Designing an antibody Fv against a Tenacibaculum UbiC transcription regulator-associated domain-containing protein

Target sequence: MKRQEIVEQPLFSKKCGHACLSMITGEDIIVIARKLQNYNELSLEKEIMWYLKDKGYNVKMVTKFEMSSDEIPNNSIVRIEDINENGHFVLKQNDVFKDPNIGIVKSYISRKRFTHYLELEL

Starting heavy and light chains, each numbered sequentially: VH: QVQLVQSGAEVKKPGSSVKVSCKASGYLFLYSPINWVRQAPGQGLEWIGQIKPLSIRTNYNAKFQGRVTITVDKSTTTAYMELSSLRSEDTAVYFCAGSGNGFSDDPFDYWGQGTTVTVSS VL: DIQMTQSPSSLSASVGDRVTITCKASQDILDDLAWYQQKPGKAPKFLIYYANNRAWGVPDRFSGSGSGTDFTLTISSLQPEDFATYFCQQLFRKPLTFGQGTKLEIK

Structure prediction before any mutation:
Amino acid sequence: MKRQEIVEQPLFSKKCGHACLSMITGEDIIVIARKLQNYNELSLEKEIMWYLKDKGYNVKMVTKFEMSSDEIPNNSIVRIEDINENGHFVLKQNDVFKDPNIGIVKSYISRKRFTHYLELEL
Amino acid sequence: QVQLVQSGAEVKKPGSSVKVSCKASGYLFLYSPINWVRQAPGQGLEWIGQIKPLSIRTNYNAKFQGRVTITVDKSTTTAYMELSSLRSEDTAVYFCAGSGNGFSDDPFDYWGQGTTVTVSS
Amino acid sequence: DIQMTQSPSSLSASVGDRVTITCKASQDILDDLAWYQQKPGKAPKFLIYYANNRAWGVPDRFSGSGSGTDFTLTISSLQPEDFATYFCQQLFRKPLTFGQGTKLEIK
Repeated sequence: MKRQEIVEQPLFSKKCGHACLSMITGEDIIVIARKLQNYNELSLEKEIMWYLKDKGYNVKMVTKFEMSSDEIPNNSIVRIEDINENGHFVLKQNDVFKDPNIGIVKSYISRKRFTHYLELEL
Repeated sequence: QVQLVQSGAEVKKPGSSVKVSCKASGYLFLYSPINWVRQAPGQGLEWIGQIKPLSIRTNYNAKFQGRVTITVDKSTTTAYMELSSLRSEDTAVYFCAGSGNGFSDDPFDYWGQGTTVTVSS
Repeated sequence: DIQMTQSPSSLSASVGDRVTITCKASQDILDDLAWYQQKPGKAPKFLIYYANNRAWGVPDRFSGSGSGTDFTLTISSLQPEDFATYFCQQLFRKPLTFGQGTKLEIK
């Protein structure tokens, strides 16, 4: 399903959730933004999880403070939080994080907490 | 305080190469894209490309593909832009810009002072 | 590539005037547009992001509007320090193209 290895969010945007959805569904970010009527940060439960369920995906949300990257299953949208509690969404696949803002990385260097993940049960 | 300091002006002959440096300080270098933009005399701004320092992911404007290489040195927080096969129309001021969003309360966009590159025979 | 067309290419105005500059994208770019101010001999300065949000430290007289393909930068009461060239830039798809610029001259 993937024509590109990663979908990047536009510079300065809060479209990390749209980019994660795009990597999963294959839809363009513009289609997702129009359908959700939201060009800004998406909520994990009300928008991201709902969108995937509406598209027919089986999804399970896990909330756990202090989780390690190894606990997170592949094929998951992951919420990462900085020290100021600002959230960001990335996709874990093939034991890497596909981060719409910074690229494909194996790990985060400092002060990031994984708080939630939305596992796609395929 | 955020600073991006670029290397000094260069005069080059056609067919040669130039490598411009951009030293960043005062922000989270690894998590912020570095964009390169140029401006020919009396002209507008032209995006050359970008690098994302942590992943080393690059994106180039197709106009420059094959002639431009953008790199970083993570240990010195310095980005580099090298342009080869120089022509007179490459005469311009070259800017680097460190831009951030994501985990910040507000986006930021800090520019270097510019590096004048003159290509003449 | 997405073309960004600014109008007008230049204009003259007096202190206190309301000034409007437009930027049109060749395709839908949602709200992924930034505006910059550039004074002679200086690097561009970040003014507006997401089409309508002022960057930190930008005076309230600057505002942006629009989405899709048509965008506007407005200066509600022109000041002497606003003499500059203004650029839009689309941030939706690479290459991250700029408009050709609008030179604002103070009468």

All structures and binding effects here are predicted by computer, and none comes from an experiment.

1. Q: What happens with leucine in place of light Asp28, in CDR-L1? A: Predicted affinity falls sharply. The aspartate forms a salt bridge with target Arg34 and rests against Ile30, whereas the variant cannot be placed reliably on the target. Leucine is similar in shape but uncharged, so the salt bridge probably matters. The starting sequence remains the working design.

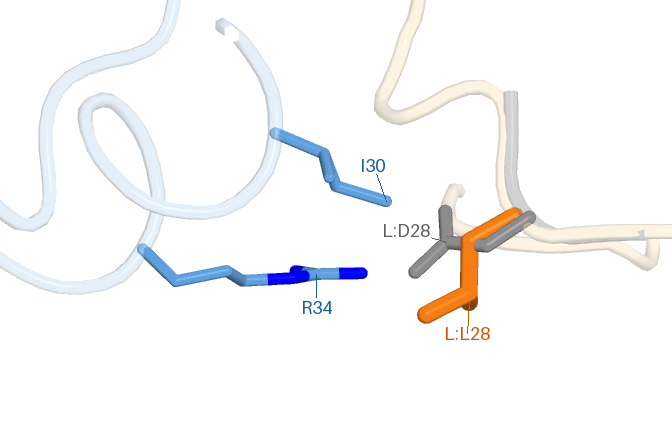
Leucine in place of light Asp28, overlaid on the earlier pose near target Ile30 and Arg34, with the old side chain gray, the new one orange and the target blue. Dashes in these pictures mark polar contacts in a single prediction; the description keeps to bonds found in a majority of the models.

2. Q: How does leucine in place of heavy Tyr31, in CDR-H1, fare? A: It is predicted to be very harmful and is dropped. Tyrosine lies against target Ile102 and Lys112 and hydrogen-bonds to the Ile109 backbone. No dependable complex emerges with leucine, perhaps because its side chain cannot make hydrogen bonds.

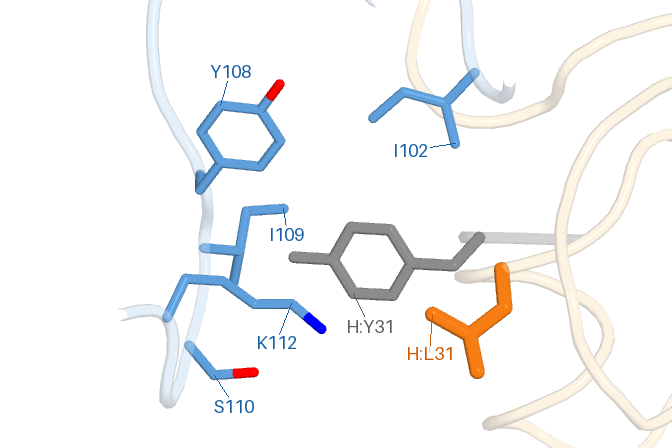
Leucine in place of heavy Tyr31, overlaid on the earlier pose near target Ile102, Ile109 and Lys112.

3. Q: What about histidine in place of heavy Ser55, alanine in place of heavy Gly100 and isoleucine in place of light Asp31, together? A: Predicted binding is much weaker, and all are discarded. Ser55 hydrogen-bonds to the target Ile102 backbone, Gly100 grazes target Phe12, and Asp31 pairs with target Lys15 while touching Tyr39. The variant's pose is uncertain, and no single change can be blamed.

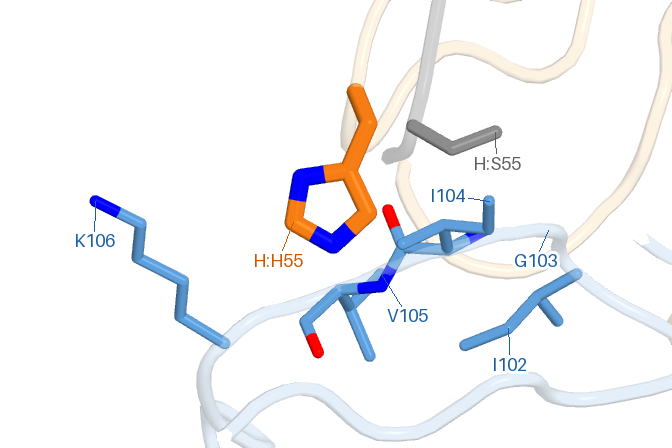
Histidine in place of heavy Ser55, overlaid on the earlier pose near target Ile102, Gly103 and Ile104.

4. Q: What does threonine in place of heavy Pro33, in CDR-H1, do? A: Predicted affinity rises greatly, giving a new working design. Proline only brushes target Leu11, and threonine brushes Leu11 and Asn101. Elsewhere, light Tyr49 gains contact with target Phe12, while heavy Lys52 loses its salt bridge to target Glu8 and light Leu30 leaves target Lys15. These contacts hardly explain the gain; removing proline's backbone constraint may let the loop settle better.

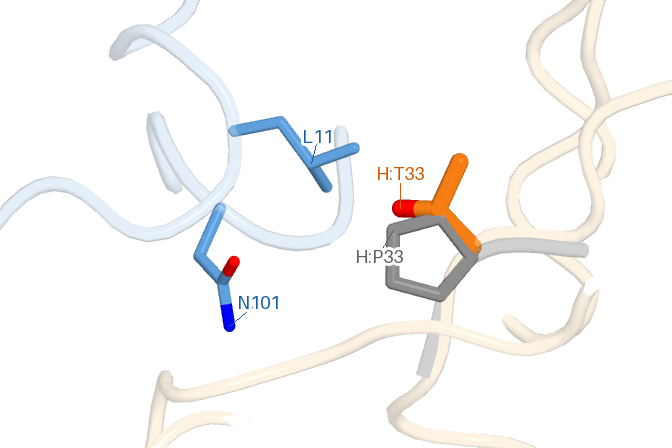
Threonine in place of heavy Pro33, beside target Leu11 and Asn101.

5. Q: What follows from tyrosine in place of heavy Ser55, in CDR-H2? A: The change is predicted to be severely damaging and is not kept. Tyrosine reaches target Ile104 but gives up serine's hydrogen bond to the Ile102 backbone and its contact with Gly103. Heavy Tyr31 also loses hydrogen bonds to target Ile109 and Ser110. A large ring so near the target backbone seems to unsettle neighboring contacts.

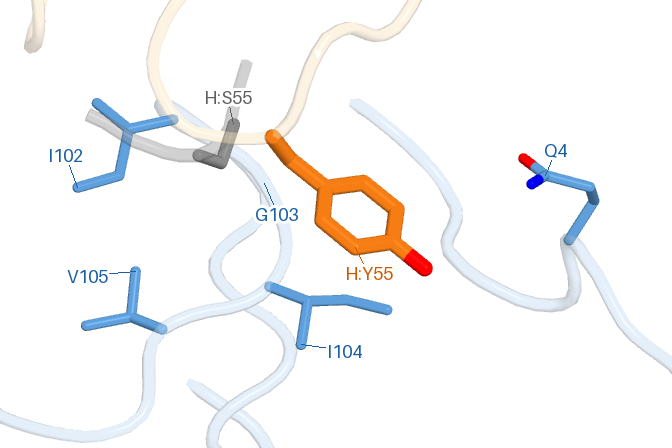
Tyrosine in place of heavy Ser55, beside target Ile102, Gly103 and Ile104.

6. Q: How does isoleucine in place of light Phe92, in CDR-L3, compare? A: Predicted binding is stronger, and the change joins the working design. Both side chains pack against target Ile30. Light Leu30 now reaches target Arg34, while light Asp28 leaves Ile30. The smaller hydrophobic residue may fit this helix more comfortably.

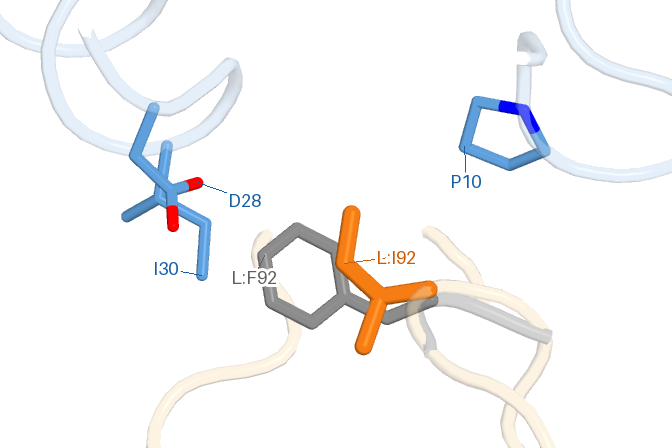
Isoleucine in place of light Phe92, beside target Pro10, Asp28 and Ile30.

7. Q: What comes of combining asparagine in place of heavy Gln50, phenylalanine in place of heavy Asp105 and histidine in place of light Lys94? A: The set is predicted to be tolerated, without gain, and is left aside. Position 50 loses a faint touch on target Glu8. Asp105's hydrogen bond to target Asn86 and Lys94's salt bridge to Glu8 both fade to glancing contacts. These links may be dispensable, though opposing effects could cancel.

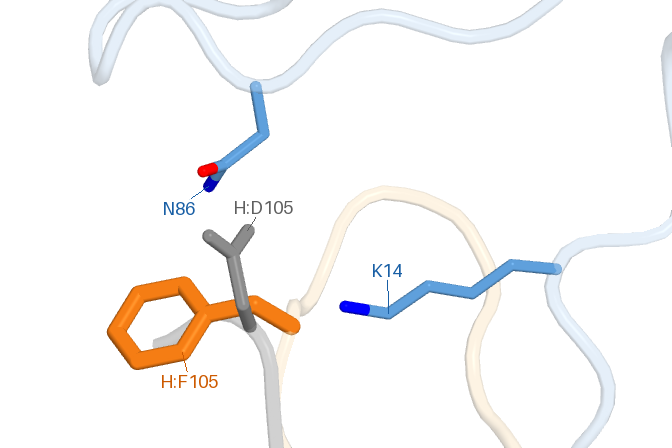
Phenylalanine in place of heavy Asp105, beside target Lys14 and Asn86.

8. Q: What is the effect of glutamine in place of heavy Asn101, in CDR-H3? A: Predicted affinity holds steady, so asparagine stays. It has no persistent target contact in the current model, whereas glutamine meets target Phe12 and hydrogen-bonds through its backbone to the target's own Asn101. Heavy Tyr31 loses its packing against target Ser110, possibly offsetting this.

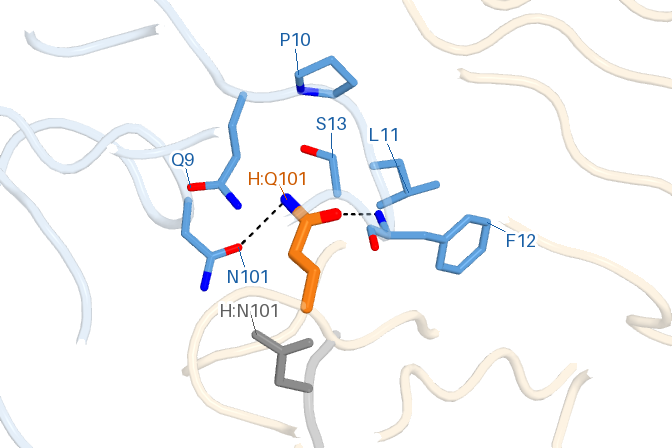
Glutamine in place of heavy Asn101, beside target Phe12 and Asn101.

9. Q: What results from three heavy-chain changes, glutamate in place of Tyr31, tyrosine in place of Arg57 and glutamate in place of Asp109? A: Together they are predicted to be advantageous, and all enter the working design. Glu31 keeps tyrosine's hydrogen bonds to target Ile109 and Ser110 and adds a salt bridge to Lys112. Tyr57 gives up arginine's salt bridge to target Glu8 but still packs there, and hydrogen-bonds to Arg3, Glu5 and the Ile6 backbone. Glu109 touches target Phe12 as aspartate does. Elsewhere, heavy Lys52 regains its bridge to Glu8, and heavy Asp105 loses its bond to target Asn86. The richer polar network may explain the gain, but no change earns individual credit.

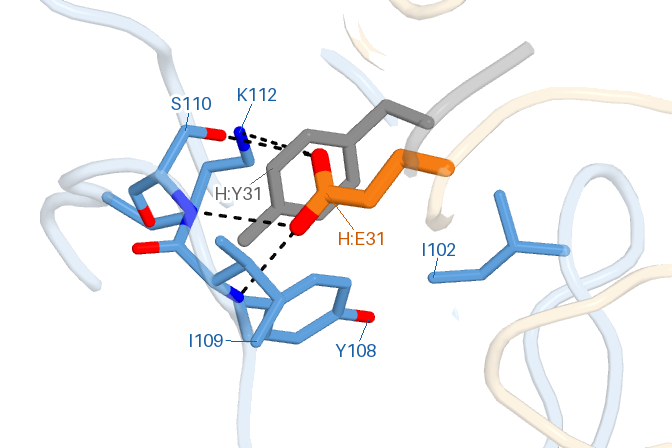
Glutamate in place of heavy Tyr31, beside target Ile102, Ile109, Ser110 and Lys112.

10. Q: How does arginine in place of light Ile92 turn out? A: Predicted affinity falls steeply, and isoleucine is retained. Its packing against target Ile30 gives way to a complex with no trustworthy arrangement. A long, charged side chain probably suits this spot less than either phenylalanine or isoleucine.

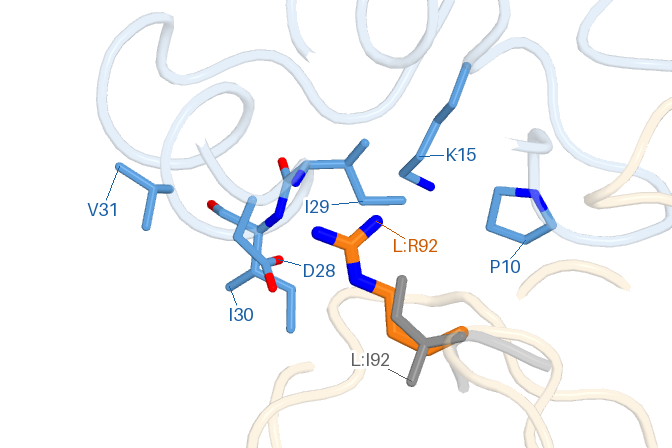
Arginine in place of light Ile92, overlaid on the earlier pose near target Asp28 and Ile30.

11. Q: What happens with threonine in place of light Leu91, in CDR-L3? A: It is predicted to be harmless but no help, so leucine stays. Both residues pack against target Leu11 and Phe12, although heavy Ser99 loses contact with Phe12. A smaller side chain apparently covers this patch adequately.

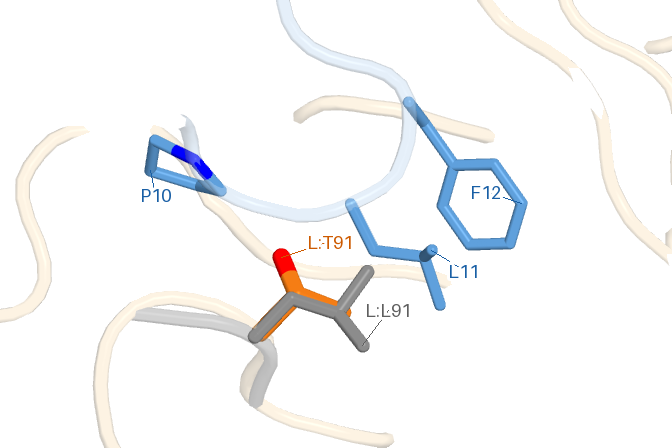
Threonine in place of light Leu91, beside target Pro10, Leu11 and Phe12.

12. Q: What does aspartate in place of heavy Thr58, in CDR-H2, do? A: Predicted binding is essentially unchanged, and the change is not adopted. The backbone hydrogen bond to target Arg3 persists, and aspartate adds a salt bridge to it. That attraction may only repay the cost of stripping water from the charges.

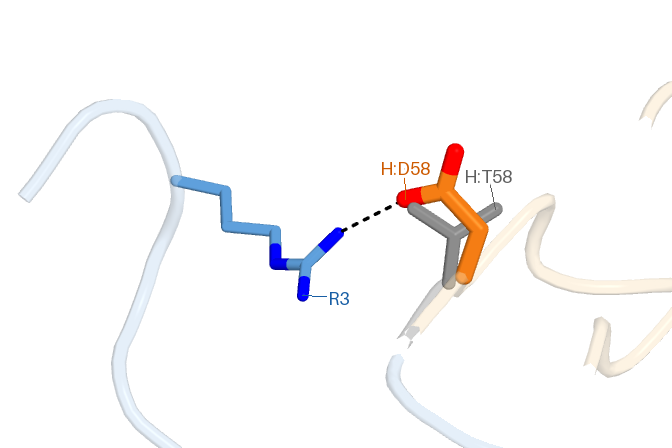
Aspartate in place of heavy Thr58, beside target Arg3.

13. Q: How does tyrosine in place of light Leu30, in CDR-L1, fare? A: It is predicted to be highly damaging and is rejected. Leucine nestles among target Ile30, Ala33, Arg34 and Tyr39, while the tyrosine variant finds no reliable position. The ring is probably too bulky for this niche.

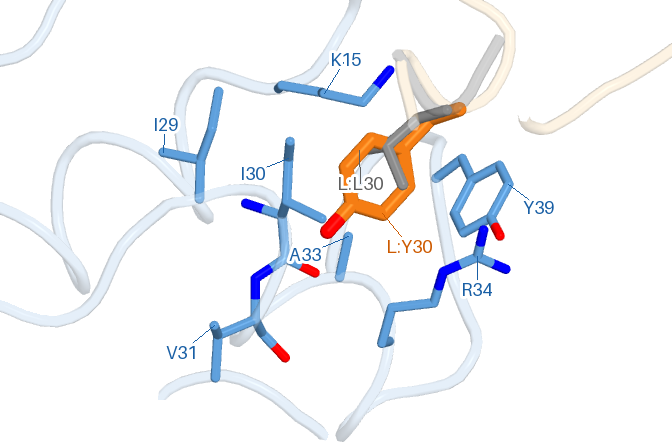
Tyrosine in place of light Leu30, overlaid on the earlier pose near target Ile30, Ala33, Arg34 and Tyr39.

14. Q: What about lysine in place of heavy Pro107, in CDR-H3? A: Predicted affinity stays level, and proline remains. Both residues touch target Phe12, and light Leu30 gains contact with target Lys15. Lysine's hydrocarbon stem can plausibly stand in for the proline ring.

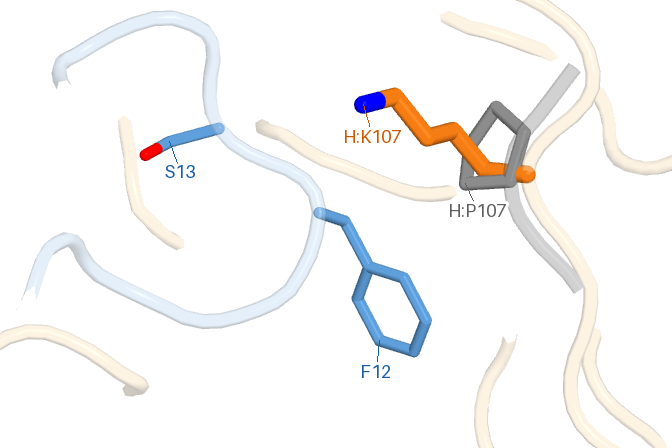
Lysine in place of heavy Pro107, beside target Phe12 and Ser13.

15. Q: What follows from arginine in place of light Asp31, in CDR-L1? A: The charge reversal is predicted to be tolerated, with no advantage, and aspartate stays. The salt bridge to target Lys15 disappears, but contact with Tyr39 survives. Light Tyr50 gains hydrogen bonds to Lys15 and the Tyr39 backbone, which may compensate, although heavy Glu31 loses its bond to target Ile109 and light Leu30 leaves target Arg34.

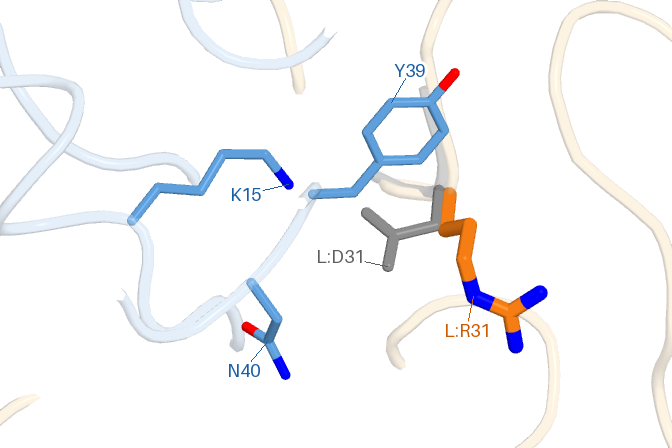
Arginine in place of light Asp31, beside target Lys15, Tyr39 and Asn40.

The best design comes from round 9, with far stronger predicted binding than the start and a confidently modelled interface. It carries heavy Glu31, Thr33, Tyr57 and Glu109, plus light Ile92.

Final sequences: VH: QVQLVQSGAEVKKPGSSVKVSCKASGYLFLESTINWVRQAPGQGLEWIGQIKPLSIYTNYNAKFQGRVTITVDKSTTTAYMELSSLRSEDTAVYFCAGSGNGFSDDPFEYWGQGTTVTVSS VL: DIQMTQSPSSLSASVGDRVTITCKASQDILDDLAWYQQKPGKAPKFLIYYANNRAWGVPDRFSGSGSGTDFTLTISSLQPEDFATYFCQQLIRKPLTFGQGTKLEIK

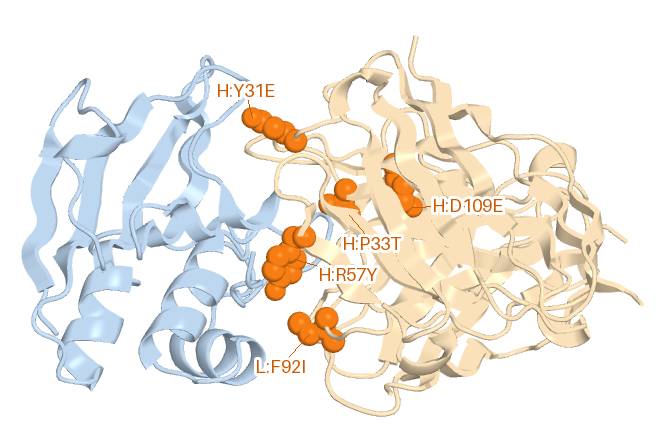
The final complex, with the target pale blue, the binder pale orange and side chains that differ from the start as orange spheres.

Against the target's Ile30–Arg34 helix, the predictions favor an acid at light 28 and moderately sized hydrophobic residues at light 30 and 92. Along target residues 102–112, they favor a small serine at heavy 55 and a hydrogen-bonding side chain at heavy 31. Threonine is preferred over proline at heavy 33. Heavy Glu31, Tyr57 and Glu109 are supported only as a group.

Both chains surround target Leu11 and Phe12, where light 91 and heavy 101 and 107 accept the substitutions tried. Heavy Phe103 lies against target Ile80 and His88, but its importance is untested. Salt bridges differ in predicted value: adding one at heavy 58 or removing one at light 31 makes little difference. The changes the predictions warn against are leucine at light 28 or heavy 31, tyrosine at heavy 55 or light 30, and arginine at light 92.